User: The target is a bacterial DUF3052 domain-containing protein: MSAIFKKLNLKEQKEILVANAPESFEPELRSLEGVNVRRSLEEGLPVAFTLAFVTKLAEIERVAAALAQKAPGDAVVWFAYPKGTSKKYKCEFNRDTGWEALGRAGFEPVRQVAIDEDWSALRFRRAEFIKTLTRDASWAMSEEGKKKASKKSPTKGS

The starting binder is a nanobody, numbered sequentially along its chain: QLQLVESGGGLVQAGGSLRLSCTASGFTVLMGWFRQGPGKEREFVASIRYLGGTTYYADSVKGRFTISRDNAKNTLYLQMNSLKSEDTAVYYCAAKRPDWETEGEYKTYWGKGTRVTVSS

Co-folded model of the target and the binder:
């Protein structure tokens, strides 16, 4: 398995979606063995791994809508977007802004990695699978957290 | 660097109402209110998840306070009704974002606080 796909947490998935890949990424896709790579949202089966290259807010919105319907369970979801230092690509958003459509689709960002000199990737997960937020005792997010909060005053938000 | 700016604090009579606001300079996954009363440790008041709007409240404020958000404005609200003298505190906006490099770790950001005084 290529170093990039290992970095993106591809494990046992045999069918993946890679949307809008730039030509510079095509060698990585050709080298990927034993995996059926779908290239468009219209090819329309549930996928447990998605890598979408985006530069415009409308692209995020289209992919987010499809993920809301098609991404099963705790699917691995990556959005690749141009780095601020990229000389080749302009981007309508950045790490901190532009992701509201994914929020509406039930996804939250959890991690960022670099793909290459032009592209970063932001990982999203369905919010219900993000245990560290749902069990934070100092924010009373779970039954266990509620019990801890009622026994003592929180002194910090962690 | 995420920045949080509270507003809406003030003096209000017991039984009255007040609405706090907190504007964030960027995306957050979790926002909430904490408060520190005179001579007390800071305590949790309420929180809201960005997605789905799941809310949590401390038992002492449940039924009287309502947390909400306007994601288009990156603004968090706390509607405080039926205020009591024990609600007197500095109220702090707080937010969480991912650590970005380590999945499952979050950074917590704090506002400077807004003062609420409930007179009897």
């Amino acid at each position: 398995m290529s170093a990039i796909f290992k970095k993106l947490n591809l494990k046992e998935q045999k069918e993946i979606l890679v949307a809008n890949a730039p030509e510079s990424f095509e060698p990585e896709l050709r080298s990927l063995e034993g995996v059926n790579v779908r290239r468009s949202l219209e090819e329309g089966l549930p996928v447990a791994f998605t890598l979408a290259f985006v530069t415009k807010l409308a692209e995020i919105e289209r992919v987010a809508a499809a993920l809301a319907q098609k991404a099963p369970g705790d699917a691995v979801v990556w959005f690749a977007y141009p780095k601020g230092t990229s000389k080749k690509y302009k981007c309508e958003f950045n790490r901190d802004t532009g992701w509201e459509a994914l929020g509406r689709a039930g996804f939250e960002p959890v991690r960022q990695v670099a793909i290459d000199e032009d592209w970063s990737a932001l990982r999203f997960r369905r919010a219900e699978f993000i245990k560290t937020l749902t069990r934070d005792a100092s924010w009373a997010m779970s039954e266990e957290g509620k019990k801890k909060a009622s026994k003592k005053s929180p002194t910090k938000g962690s | 660097q995420l920045q949080l700016v509270e507003s809406g604090g003030g003096l209000v009579q017991a039984g009255g109402s007040l609405r706090l606001s907190c504007t964030a300079s960027g995306f957050t996954v979790l926002m909430g209110w904490f408060r520190q009363g005179p001579g007390k440790e800071r305590e949790f008041v309420a929180s809201i998840r960005y997605l789905g709007g799941t809310t949590y409240y401390a038992d002492s404020v449940k039924g009287r306070f309502t947390i909400s958000r306007d994601n288009a404005k990156n603004t968090l609200y706390l509607q405080m009704n039926s205020l009591k003298s024990e609600d007197t505190a500095v109220y702090y906006c707080a937010a969480k974002r991912p650590d970005w490099e380590t999945e499952g770790e979050y950074k917590t950001y704090w506002g400077k606080g807004t003062r609420v005084t409930v007179s009897s």

Expert: The structures and binding effects discussed here, however plausible, are computed rather than measured.

User: So if I introduce E101Q into the binder, does binding go down?

Expert: No, predicted binding holds about steady. Glutamate and glutamine both only graze target Arg111, which suggests this charge contributes little. The starting design remains the current lead.

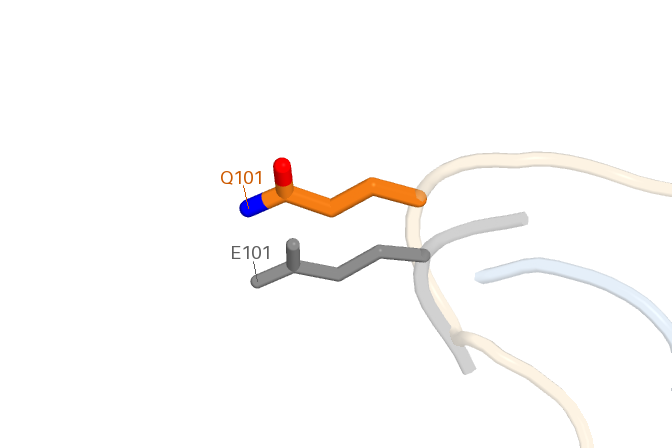
E101Q, with no target residue near enough to draw; close-ups show old side chains in gray, new ones in orange and target residues in blue. In every panel, a dashed line is a polar contact in that particular model; a bond that most other predictions lack is treated as absent in the text.

User: Does L30R make the binder bind the target better?

Expert: No, it is predicted to bind worse. Binder Leu30 rests against target Trp139 and Met141, while arginine keeps only Trp139. The pose shifts, and binder Phe44 loses that tryptophan. A charge probably suits this hydrophobic patch poorly, and leucine stays.

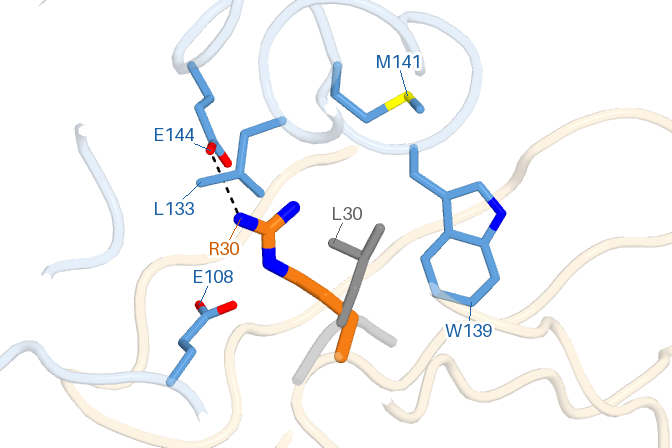
L30R beside target Leu133, Trp139 and Met141.

User: If the current lead acquires T108F, which direction does binding move?

Expert: Downward, in the prediction. Binder Thr108 skims target Trp139, but phenylalanine finds no lasting partner. The binder repositions, and its Phe44 and Ser47 lose their packing against that tryptophan, perhaps because the added bulk is hard to accommodate. Threonine stays.

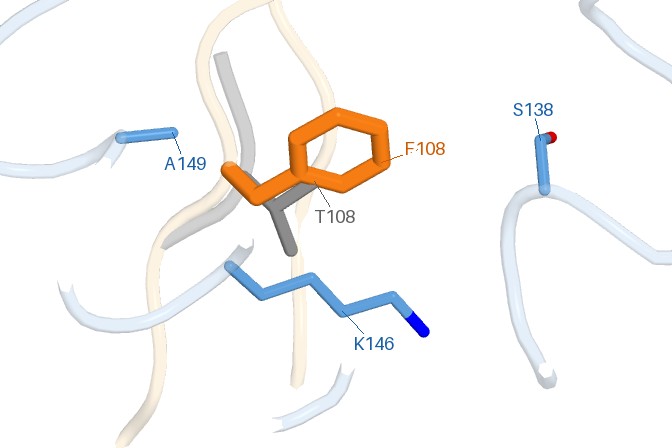
T108F near target Ser138, Lys146 and Ala149, with the old binder laid onto the new pose.

User: How does F27Y affect the thermodynamic favourability of binding?

Expert: It is computed to be essentially unaffected. Binder Phe27 lies against target Asp96 and Pro109, and tyrosine retains only the proline. Either ring seems adequate, so the current lead stands.

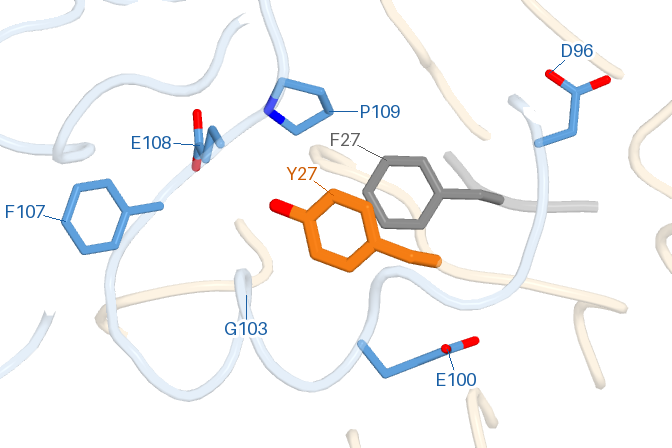
F27Y with target Asp96, Glu100 and Pro109.

User: Is L51N a gain-of-affinity mutation?

Expert: Yes, predicted affinity improves. Binder Leu51 touches target Gly103, Gly106, Phe107 and Glu108, where a helix leads into a strand. Asparagine keeps only the Gly103 contact, while binder Phe27 gains a backbone hydrogen bond to target Asp96. A polar side chain may sit more comfortably here, though the contacts do not clearly explain the gain. L51N joins the current lead.

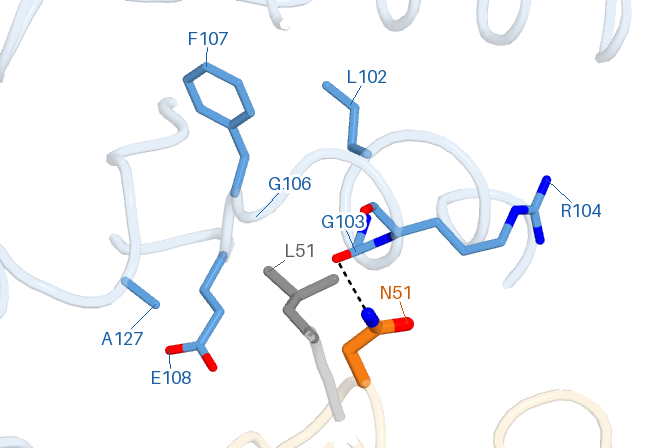
L51N with target Gly103, Gly106, Phe107 and Glu108.

User: Assuming the W100F variant were built, would it beat the current lead?

Expert: Probably not; they are predicted to be about even. Binder Trp100 nestles among target Arg95, Pro109, Arg111 and Leu122, and hydrogen bonds to target Gln112, backbone to backbone. Phenylalanine loses the proline but preserves the rest and also leans on Gln112, so a smaller aromatic ring appears sufficient. Tryptophan stays.

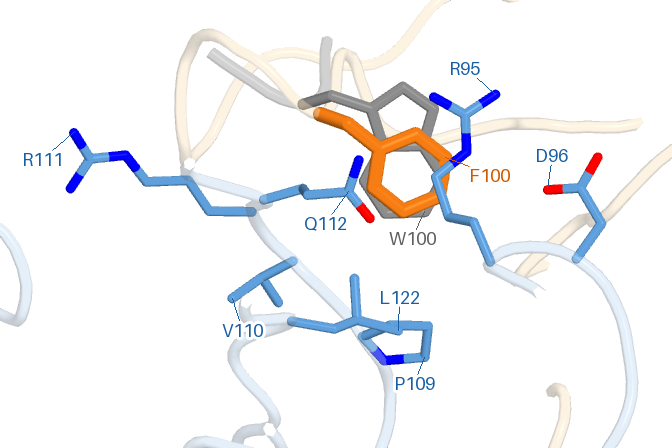
W100F among target Arg95, Pro109, Arg111, Gln112 and Leu122.

User: If I introduce G52S, does binding go down?

Expert: Yes, predicted binding drops. Neither residue touches the target consistently, so direct contacts offer no explanation. Binder Phe27 loses its hydrogen bond and binder Arg49 its packing against target Glu108. Glycine, which is retained, may allow a loop shape that serine disfavors.

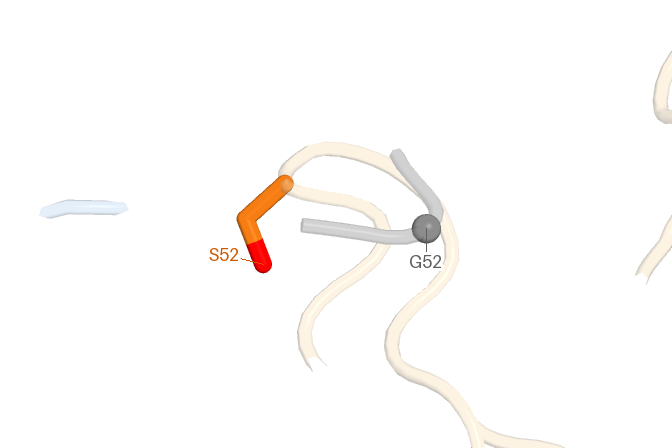
G52S, with the old binder laid onto the new pose and no target residue near enough to draw.

User: Does E103I make the binder bind better?

Expert: No, it is predicted to bind far worse. Binder Glu103 lies along target Val110, Arg111 and Arg123, forming salt bridges with Arg123 and Arg125 on the target's strands. Isoleucine touches only Arg111 and cannot pair with a charge. The lost salt bridges are the likely cause, and glutamate stays.

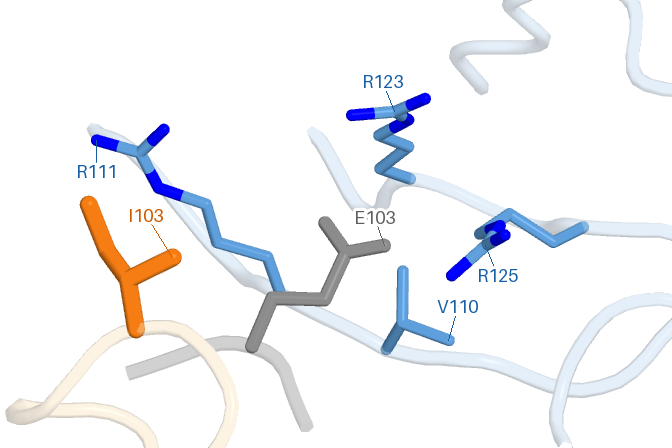
E103I facing target Val110, Arg111, Arg123 and Arg125.

User: Suppose the current lead acquires Y106L. Which way does binding move?

Expert: Sharply downward, by prediction. Binder Tyr106 covers target Ile130, Thr132 and Leu133. Leucine misses Ile130, and binder Phe27 also parts from target Asp96. Hydrophobicity alone seems insufficient without the ring's reach, so tyrosine is kept.

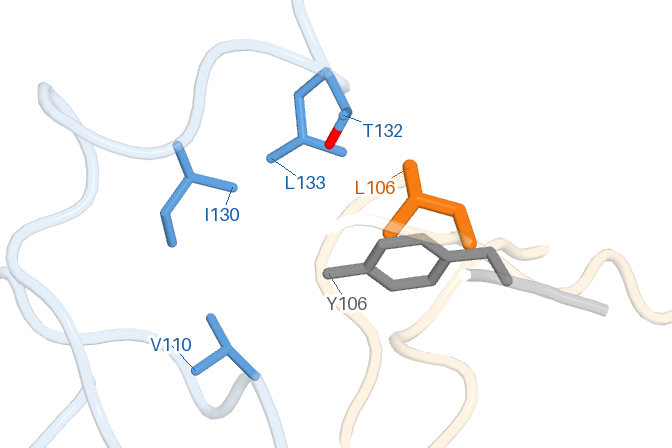
Y106L beside target Ile130, Thr132 and Leu133.

User: How is the favourability of binding affected by K96Y?

Expert: It falls steeply in the prediction. Binder Lys96 rests on target Trp139 and forms a salt bridge with target Asp136. Tyrosine keeps the tryptophan contact but loses the bridge. The pose changes, and binder Ser47 loses its hydrogen bond to that tryptophan's backbone. Both lost charge and added bulk may matter. Lysine stays.

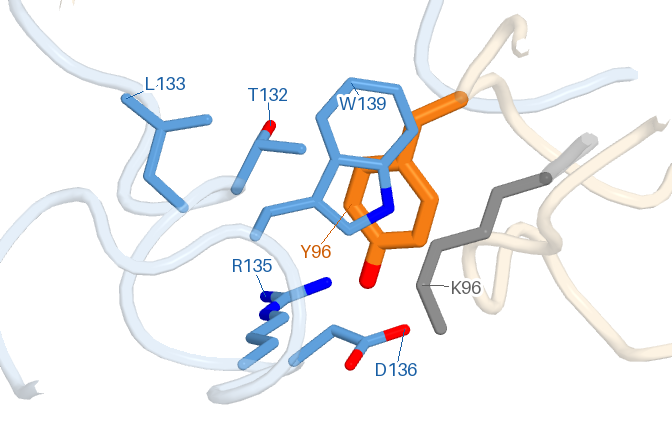
K96Y with target Leu133, Asp136 and Trp139.

User: Is W100E a gain-of-affinity mutation?

Expert: No, it greatly reduces predicted affinity. The variant cannot be placed reliably on the target, so its contacts are unknown. Presumably glutamate cannot replace the broad surface of an aromatic ring, even with target arginines nearby. The current lead is unchanged.

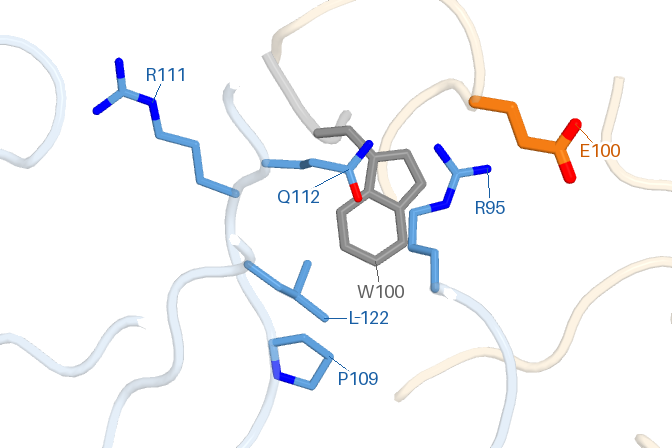
W100E laid onto the earlier design's pose, among target Arg95, Pro109, Arg111 and Leu122.

User: Would an R49K variant beat the current lead at binding?

Expert: Probably not; it is expected to fall short. Binder Arg49 forms a salt bridge with target Glu108, hydrogen bonds to the backbone of target Ala127 and touches target Leu133. Lysine meets only target Met141. Since both are positive, arginine's branched, flat tip probably makes the difference. Arginine stays.

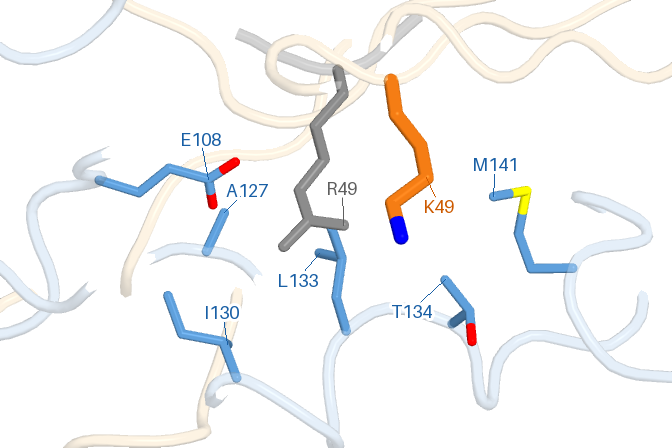
R49K with target Glu108, Ala127, Leu133 and Met141.

User: So if I introduce Y50H, does binding go down?

Expert: Yes, modelled binding drops. Binder Tyr50 spans target Gly103 in a helix and Glu108 in a strand. Histidine reaches only the glycine, and the binder settles differently. Its smaller, more polar ring may cover this surface less well, and it is not carried forward.

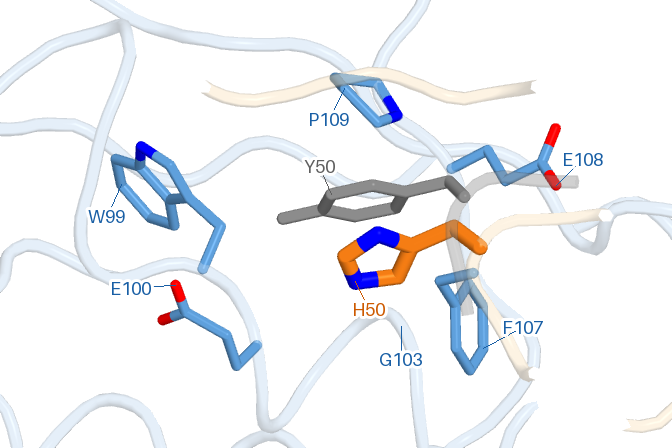
Y50H near target Trp99, Gly103 and Glu108.

User: Does W100T make the binder bind the target better?

Expert: No, predicted binding is far worse. Threonine only brushes target Arg111 and Gln112, giving up tryptophan's packing and backbone hydrogen bond as the pose moves. Taken with the phenylalanine and glutamate trials, this suggests the site needs a large aromatic side chain. Tryptophan remains.

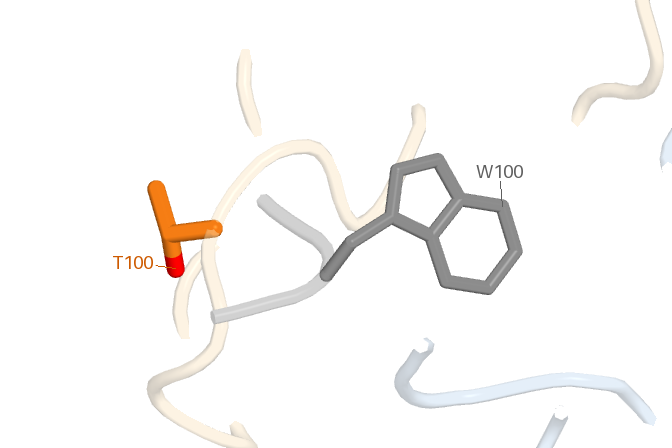
W100T, with the old binder laid onto the new pose and no target residue close enough to show.

User: If the current lead acquires Y50W, which direction does binding move?

Expert: Upward, in the prediction. Tryptophan keeps tyrosine's contacts with target Gly103 and Glu108 and adds target Trp99, Glu100 and Pro109. Glycine leaves room on the helix surface, which a broad ring can plausibly fill. That fits the order here: histidine below tyrosine, and tyrosine below tryptophan. Y50W joins the current lead.

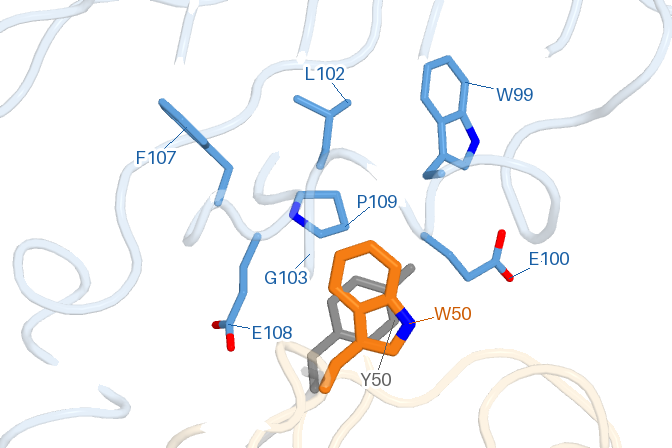
Y50W with target Trp99, Glu100, Gly103, Glu108 and Pro109.

User: Which design is best overall?

Expert: The Y50W+L51N variant, which is predicted to bind far better than the starting design: QLQLVESGGGLVQAGGSLRLSCTASGFTVLMGWFRQGPGKEREFVASIRWNGGTTYYADSVKGRFTISRDNAKNTLYLQMNSLKSEDTAVYYCAAKRPDWETEGEYKTYWGKGTRVTVSS

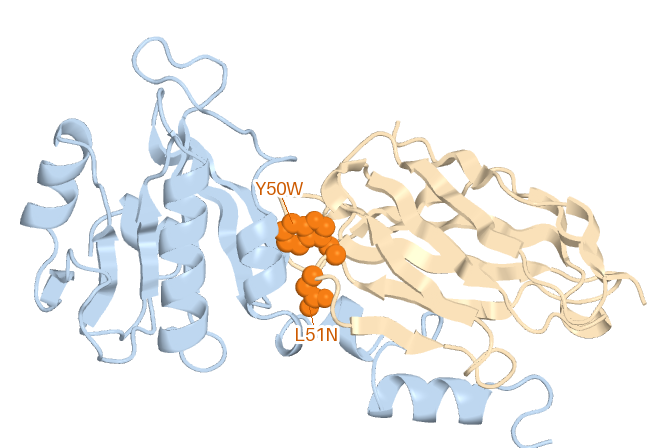
The whole final complex, with the target pale blue, the binder pale orange and the Y50W+L51N side chains as orange spheres.

User: What does this target want from a binder?

Expert: The predictions favor aromatic rings at three binder positions: tryptophan at 50 against the target's helix and strand, tryptophan or phenylalanine at 100, and tyrosine at 106. They also favor matched charges, with binder Arg49 facing target Glu108, binder Lys96 facing target Asp136, and binder Glu103 facing target Arg123 and Arg125. Binder Leu30 suits the patch around target Trp139, and the binder's loop fares best with Asn51 and Gly52.

They disfavor small or acidic replacements at binder position 100, smaller side chains at 50 or 106, arginine at 30, serine at 52 and a bulky ring at 108. They also argue against disturbing those salt bridges, even by exchanging arginine for lysine.